# Nanobody designs against 7,8-dihydroneopterin aldolase

The starting design was a 115-residue nanobody (VHH), modelled against a mostly helical, acidic face of 7,8-dihydroneopterin aldolase from Pelagibaculum spongiae. All structures and binding effects here were predicted by computation, not measured in a laboratory.

Target sequence: MSDTVFIHDLQFPAIIGIMDHERLQRQTVSMDIEFTTDISKAAASGNIEDTVSYAEVAERVTELAQNGEYLLVESLAEDSAQLILQSYSAIEQVTIKVAKPDILPNAGAVGVKIERRR

Starting binder: EVQLVESGGGLVQAGESLRLSCAASGSTFGILVSGWYRQPPGKQREGVAAILFSGRTRYAESVKGRFAISKANAKNTVYLQMNSLRPEDTAVYYCKVHKGFKDYWGQGTQVTVSS

Predicted structure:
């Protein structure tokens, strides 16, 4: 049994995509991030150093996306997973969805979902 | 704070190569993006190449196939290998890193390519 920490519908503007207008104008990126970690130690101790801050994870992934000018949602998803796993040894597995909610007029969003494990 | 020192600039003839180095010091943990920018005489500063923490790279169209960015994490150093140099590559080259929601810039190194 592994606990899951999640961030749903993290939204921010970023340069992403290969089309000319996408390279010049930021668009909304929506991300879902879930990660598997053992929270029992932090729950028992009350010590914040025994847990992974989802606020910090969200901030770091947003910073990456806003400064990476990614061409592909796949690449942003991969690098986000790598950043999380490299930054937090307590995280055993991460699931990342990267979506562009405004790209297709008749779809709610298009994107990629990946799972990576340590 | 991050401090950046560029080196490797100079005067070369067209067709020759140079390798620029950017050594980072100070609080270098957590650098997300490192890159090279250049400012040609009388023109605005423009992006040349970038390398992300993951090793993923990006290049300006004008330098693709001629320039290569790389990094040595153990040395906190980013390199720009510039091959097949042209007079239009003449510029002051600046190193930039992004960390902690801030951009840090080097002082620049002059590259002059004579015809």
């Amino acid at each position: 049994m592994s606990d899951t920490v999640f961030i749903h519908d993290l939204q921010f503007p970023a340069i992403i995509g290969i089309m000319d207008h996408e390279r010049l104008q930021r668009q909304t990126v929506s991300m879902d991030i879930e990660f598997t970690t053992d929270i029992s130690k932090a729950a028992a101790s009350g010590n914040i150093e025994d847990t992974v801050s989802y606020a910090e994870v969200a901030e770091r992934v947003t910073e990456l996306a806003q400064n990476g000018e990614y061409l592909l949602v796949e690449s942003l998803a991969e690098d986000s997973a790598q950043l999380i796993l490299q930054s937090y040894s307590a995280i055993e597995q991460v699931t990342i969805k990267v979506a562009k909610p405004d790209i297709l007029p008749n779809a709610g969003a298009v994107g990629v979902k990946i799972e990576r494990r340590r | 704070e991050v401090q950046l020192v560029e080196s490797g600039g100079g005067l070369v003839q067209a067709g020759e190569s140079l390798r620029l180095s950017c050594a980072a010091s100070g609080s270098t943990f957590g650098i997300l993006v490192s890159g090279w920018y250049r400012q040609p005489p009388g023109k605005q500063r423009e992006g040349v190449a970038a390398i992300l923490f993951s090793g993923r790279t990006r290049y300006a169209e004008s330098v693709k196939g001629r320039f290569a960015i790389s990094k040595a994490n153990a040395k906190n150093t980013v390199y720009l290998q510039m091959n097949s140099l042209r007079p239009e590559d003449t510029a002051v080259y600046y190193c930039k890193v992004h960390k902690g929601f801030k951009d840090y810039w080097g002082q620049g190194t002059q590259v002059t390519v004579s015809s």

Residues are numbered sequentially along each chain, not by an antibody scheme. The binder's CDR1 (L32, V33) and CDR3 (H98, G100, F101) lay along the target helix carrying E59, E63 and N67. CDR2 (L52, F53, S54, R56, R58) reached the target's G68–Y70 loop and a second helix carrying S75, D79, Q82 and L83. Every swap was made in the binder and compared with the parent sequence, meaning the best design up to that point.

1. The binder was altered by S54Q, at a CDR2 serine that hydrogen-bonded to target D79. Its predicted grip was greatly loosened. No reliable pose emerged, perhaps because glutamine was too long for a spot so close to the helix.

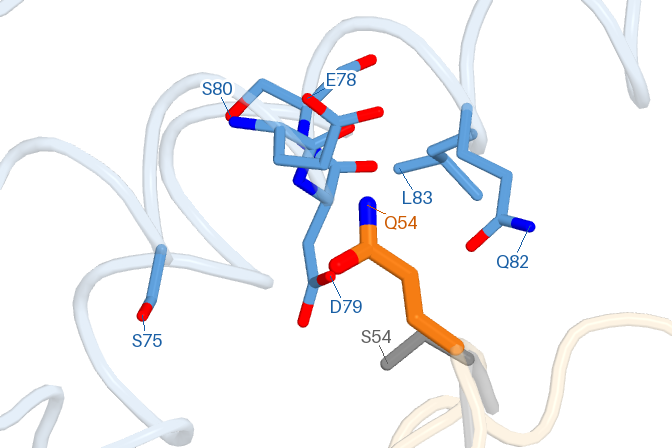
S54Q on the parent's pose near target D79 and Q82, with the old side chain gray, the new one orange and target residues blue. Each close-up shows one of several predicted models, with close polar atoms joined by dashes; the text follows the consensus of the predictions, so the two can differ.

2. F53W enlarged a ring that rested on target L64, D79, Q82 and L83. It would seem that the swap left predicted affinity lower. Tryptophan reached Q86 but lost L64, suggesting that it sat less deeply between the helices and traded a hydrophobic partner for a polar one.

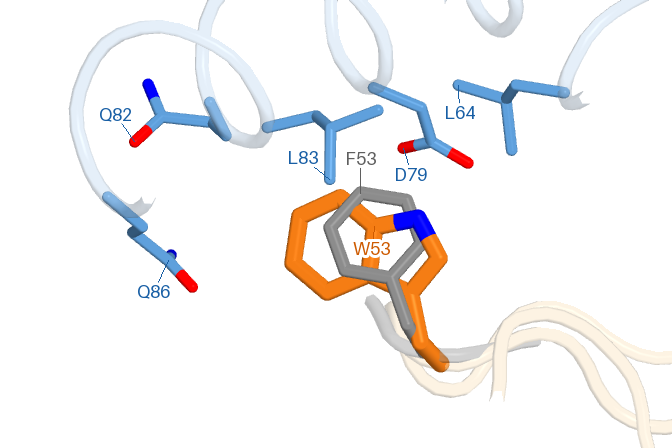
F53W with target L64, D79, Q82, L83 and Q86.

3. G100I added a side chain in CDR3, where glycine's backbone hydrogen-bonded to target E63. The variant, modelled with the target, was seemingly a much weaker binder. It could not be placed with confidence; a branched hydrophobic group may have suited this charged surface poorly.

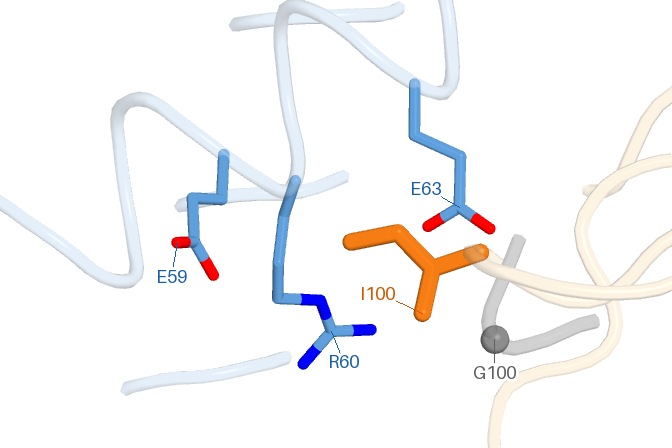
G100I on the parent's pose near target E59, R60 and E63.

4. L52Y+F101W changed a leucine lying against target Y70 and a phenylalanine lying against target E59 and E63. Flag on the pair: possible large loss of predicted affinity. The model found no dependable pose. Either larger side chain could have crowded the interface.

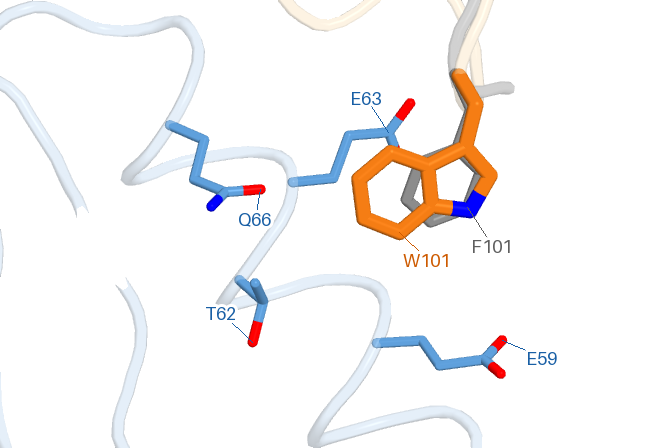
F101W on the parent's pose near target E59, T62, E63 and Q66.

5. The binder was altered by S54N+R58K. S54 bonded to target D79, while R58 touched target E69 and bonded to the G68 backbone, close to the like-charged target R23. The computed grip was loosened. N54 bonded to D79 and Q82, but K58 found no stable partner. Binder V33 and L52 lost their contacts and F53 shifted from D79 toward Q86, so CDR2 had probably slid away from the target loop.

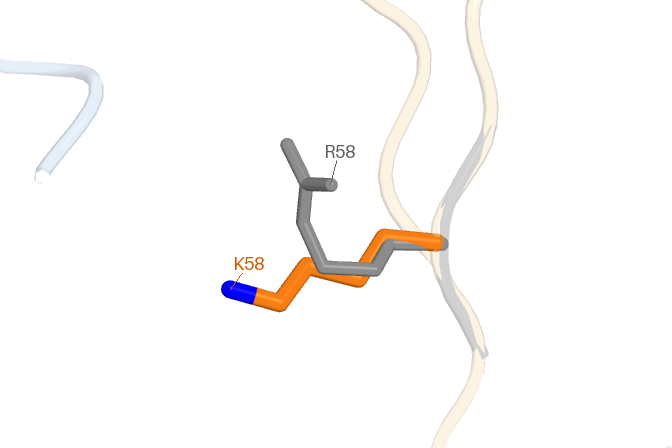
R58K, with the old binder laid onto the new pose and no target residue close enough to draw.

6. L52I+S54D replaced the CDR2 residues touching target Y70 and D79, respectively. It would seem that the pair left predicted affinity far lower. No trustworthy pose resulted. Aspartate beside D79 would be expected to repel it, although the isoleucine may also have contributed.

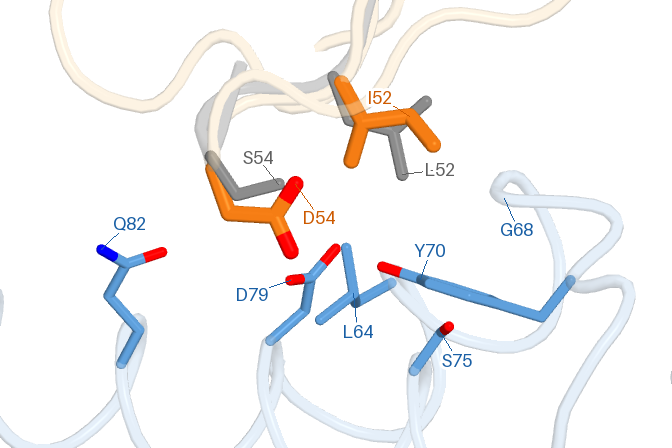
L52I+S54D on the parent's pose near target Y70, D79 and Q82.

7. G100D+F101Y changed two CDR3 residues whose backbones bonded to target E63, with F101 also resting on E59 and E63. The modelled variant was seemingly a stronger binder and became the parent sequence. Both backbone bonds survived, and Y101 added a hydrogen bond to the E59 backbone. That bond might have helped, but this trial could not divide the credit between the swaps.

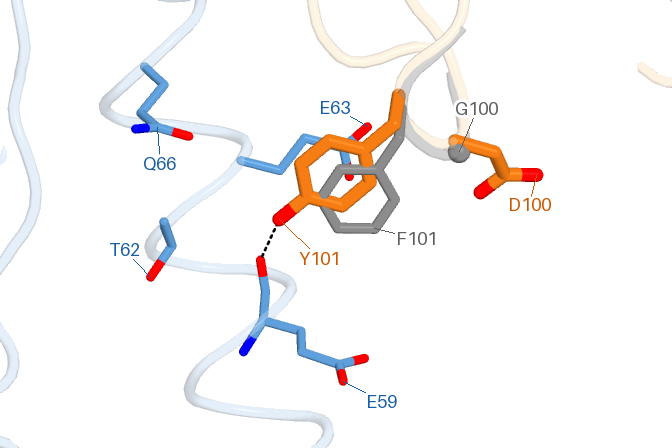
G100D+F101Y with target E59, T62, E63 and Q66.

8. F29S replaced a CDR1 phenylalanine that had no lasting contact with the target. Flag on F29S: possible gain in predicted affinity. It was carried into the parent sequence. Serine made no lasting contact either, so the interface did not explain the result.

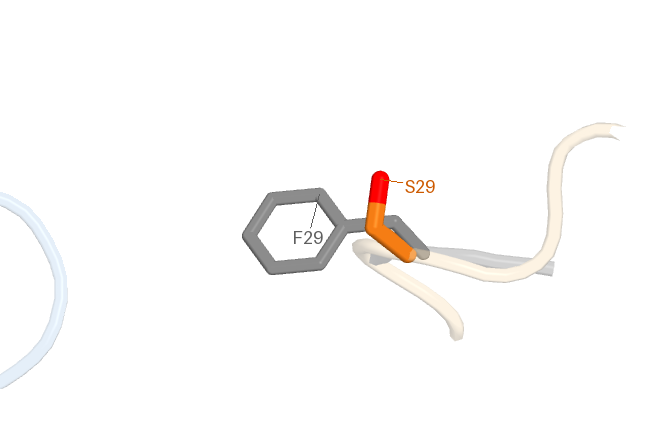
F29S, with no target residue close enough to draw.

9. The binder was altered by F53L+S54R, at the ring nestled against target L64 and L83 and the serine bonded to target D79. Its predicted grip was greatly loosened. The pose became uncertain. Leucine may have underfilled the ring's place, or arginine may have been too long despite complementing D79 in charge.

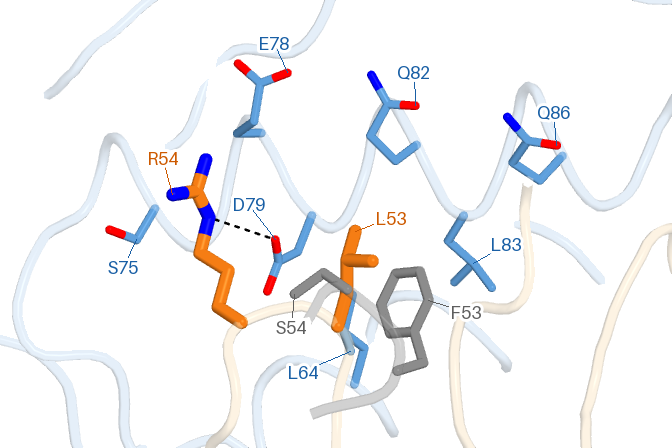
F53L+S54R with target L64, D79, Q82 and L83.

10. R58A+D100Y removed an arginine that now touched target E69 and bonded to its backbone, and an aspartate whose backbone bonded to target E63. It would seem that the pair left computed affinity much lower. No convincing complex formed. Alanine's lack of a hydrogen-bonding side chain and tyrosine's bulk were both plausible causes.

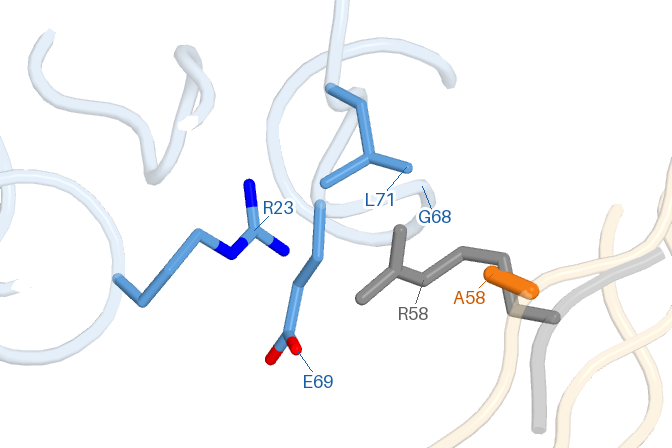
R58A with target R23, G68, E69 and L71.

11. L52F+R58Q changed both residues facing the target loop: L52 lay on its G68 and Y70, and R58 on its E69, near target R23. The modelled variant was seemingly a stronger binder and became the parent sequence. F52 kept the leucine's partners, while Q58 bonded to the E69 and L71 backbones and lay against Y70 and L71. Binder L32, V33 and R56 gave up some packing, though R56 settled against D79. A neutral amide probably matched the loop backbone without repelling R23, but neither swap was tried alone.

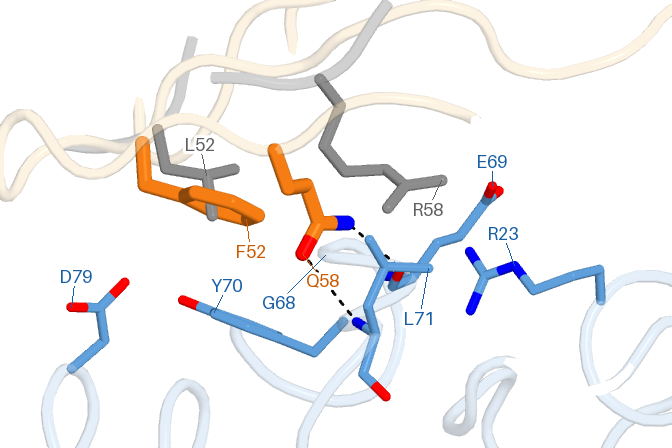
L52F+R58Q with target R23, G68, E69, Y70 and L71.

12. F53K put a charge in place of the ring touching target L64, D79, Q82 and L83. Flag on F53K: possible large loss of predicted affinity. The binder had no well-defined pose. Any attraction to D79 apparently failed to make up for taking the ring off the two leucines.

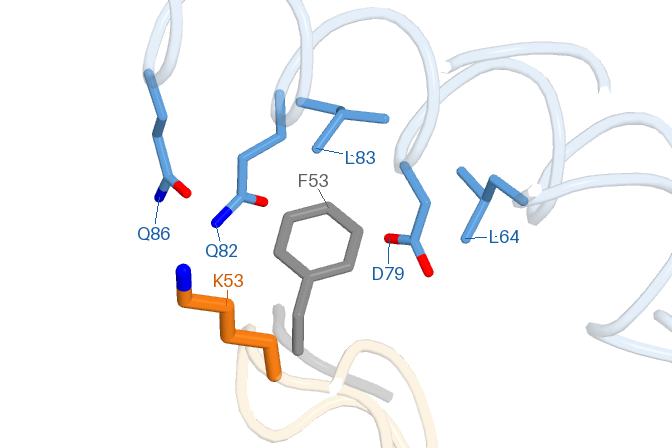
F53K on the parent's pose near target L64, D79 and L83.

13. The binder was altered by V33A+F52W; V33 only grazed target N67, and F52 covered target G68 and Y70. The modelled grip was greatly loosened. A33 had no stable contact and W52 kept only G68. Binder Q58 lost both backbone bonds and its contact with Y70, which small gains elsewhere did not offset. The larger ring may have pushed CDR2 off the loop, though V33A could share the blame.

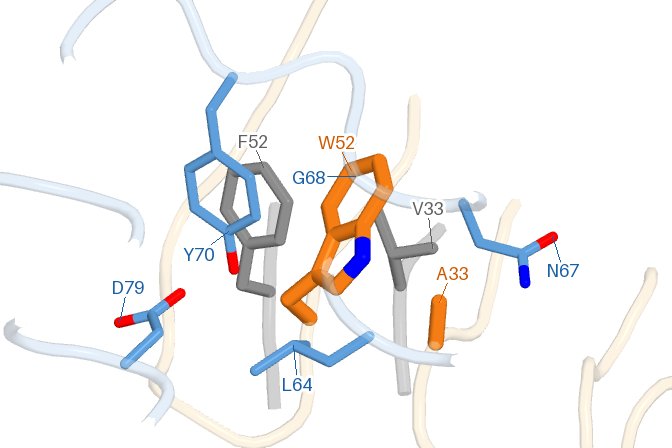
V33A+F52W with target N67, G68 and Y70.

14. R56G+K96R removed a CDR2 arginine that touched target S75 and formed a salt bridge with D79, and replaced a CDR3 lysine that brushed target N67 and E69. It would seem that predicted affinity stayed about where it was, and the parent sequence was retained. G56 lost the arginine's contacts, while R96 bonded to the N67 backbone. Either the salt bridge mattered little or the new bond compensated.

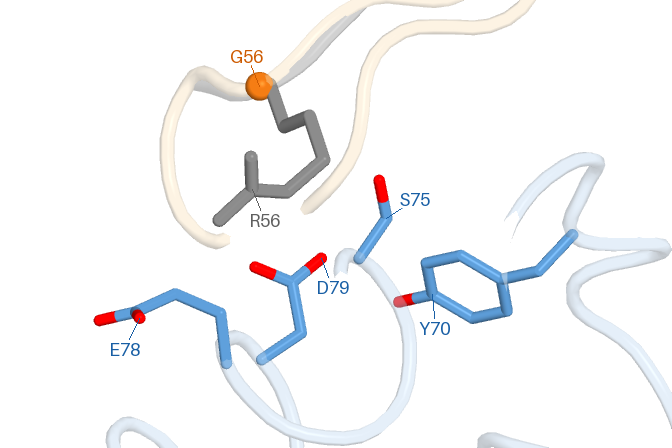
R56G with target Y70, S75, E78 and D79.

15. D100G+Y101F restored the original CDR3. In the parent sequence, D100 only skimmed target E63, while Y101 lay against it and bonded to it through the backbone. The modelled variant was seemingly a much weaker binder. F101 kept both interactions and also touched E59, and G100 still skimmed E63, so the contacts did not account for the drop.

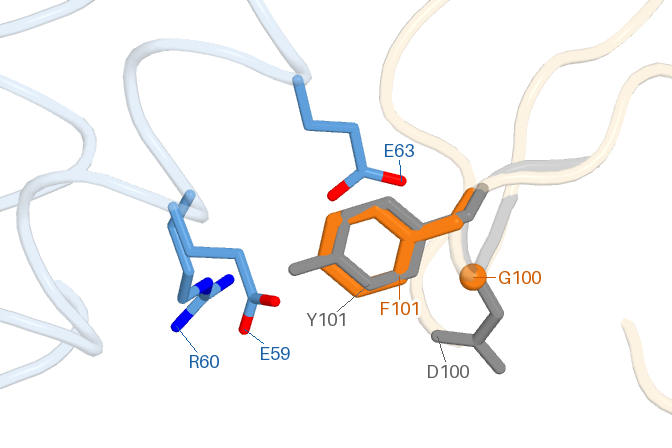
D100G+Y101F with target E59, R60 and E63.

16. L32V+S54R shortened a CDR1 leucine resting on target E63 and lengthened the serine bonded to target D79. Flag on the pair: possible large loss of predicted affinity. No pose was credible. Arginine at 54 had also featured in trial 9, which cast suspicion on it without clearing L32V.

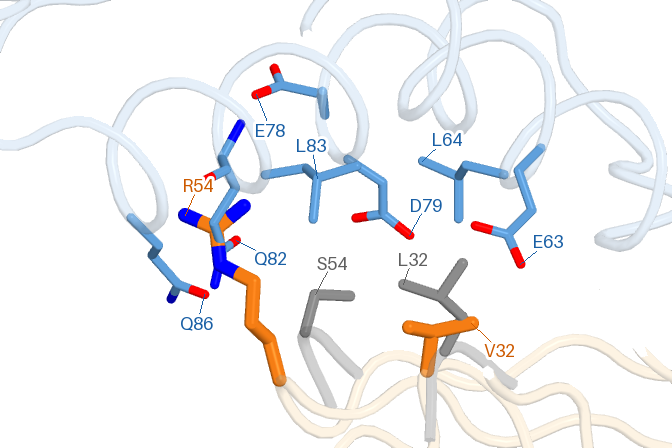
L32V+S54R on the parent's pose near target E63, L64 and D79.

17. The binder was altered by Y101F alone, removing the hydroxyl from the ring lying on target E63. Its predicted grip was kept about as it was, and the parent sequence retained Y101. F101 touched E59 and E63 and preserved the backbone bond. The hydroxyl therefore seemed dispensable, pointing to loss of D100 as the main cause of the drop in trial 15. Aspartate may have acted by shaping CDR3, since it had so little contact with the target.

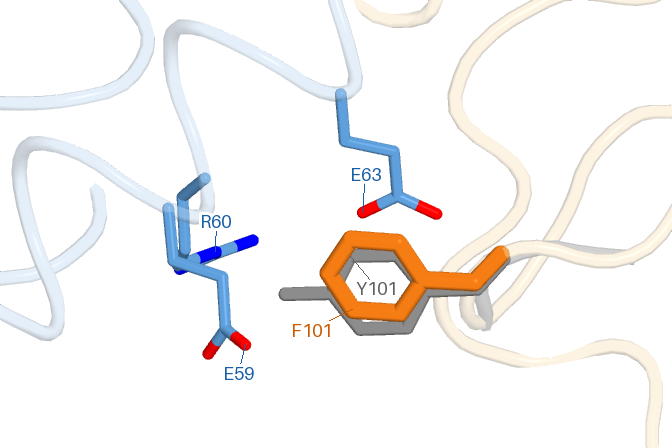
Y101F with target E59, R60 and E63.

18. F52S removed the ring covering target G68 and Y70. It would seem that the swap left computed affinity far lower. S52 bonded to D79 instead, and binder L32 and V33 gained packing, but binder Q58 lost its bond to the E69 backbone. The ring had probably helped seat CDR2 on the loop in a way that a new polar contact could not.

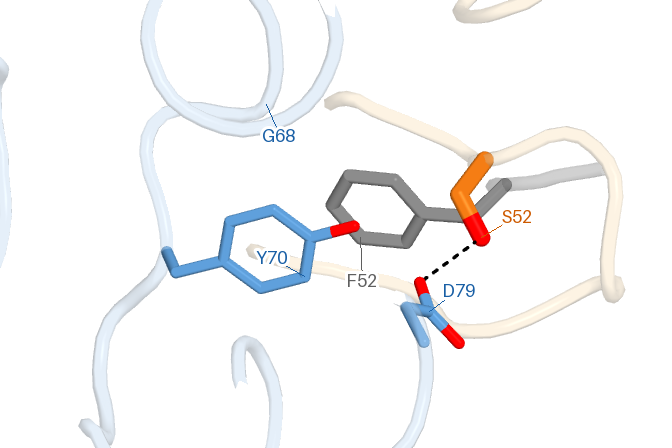
F52S with target G68, Y70 and D79.

19. L32M+H98Y changed the leucine on target E63 and a CDR3 histidine that touched and hydrogen-bonded to target E63 and N67. The modelled variant was seemingly a much weaker binder. M32 extended to L64 and L83, and Y98 still touched E63 and N67 but bonded to neither. Losing those bonds was the likelier cause, although the swaps were not separated.

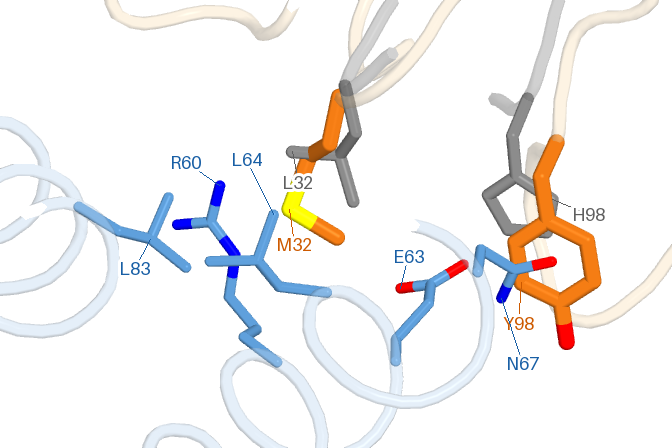
L32M+H98Y with target E63, L64, N67 and L83.

The best design was the parent sequence from trial 11, carrying F29S+L52F+R58Q+G100D+F101Y. It was predicted to bind far better than the starting design and had a confidently modelled interface, in which framework Y37 also touched and hydrogen-bonded to target E69.

Final binder: EVQLVESGGGLVQAGESLRLSCAASGSTSGILVSGWYRQPPGKQREGVAAIFFSGRTQYAESVKGRFAISKANAKNTVYLQMNSLRPEDTAVYYCKVHKDYKDYWGQGTQVTVSS

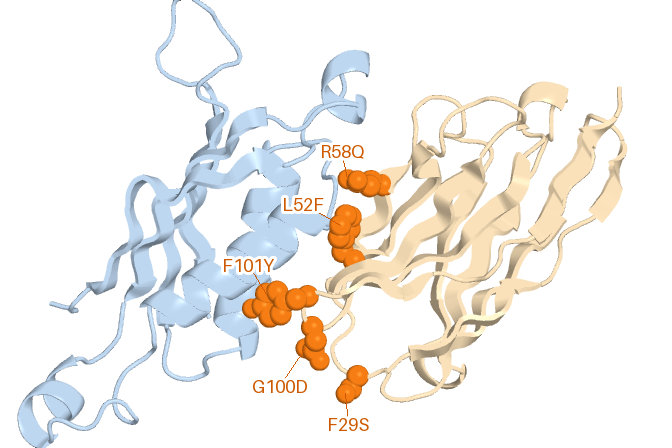
The whole final complex, with the target pale blue, the binder pale orange and side chains differing from the start as orange spheres.

Against this target, the predictions favored an interface carried by CDR2 and CDR3. In CDR2, that meant phenylalanine at 53 against target L64 and L83, a small serine at 54 bonded to target D79, and the pairing of F52 over target G68 and Y70 with a neutral Q58 bonded to the loop backbone. In CDR3, they favored H98 bonded to target E63 and N67, aspartate at 100, and either tyrosine or phenylalanine at 101. Serine at 29 was preferred to phenylalanine for no visible reason, and R56 could be given up, at least alongside K96R.

The single swaps argued against serine at 52, tryptophan or lysine at 53, glutamine at 54 and isoleucine at 100. Paired swaps also cast doubt on tryptophan at 52, tyrosine at 98 or 100, and every other replacement tried for S54. Although the target face was acidic, the predictions generally favored close-fitting rings and well-placed hydrogen bonds over added positive charge or bulk.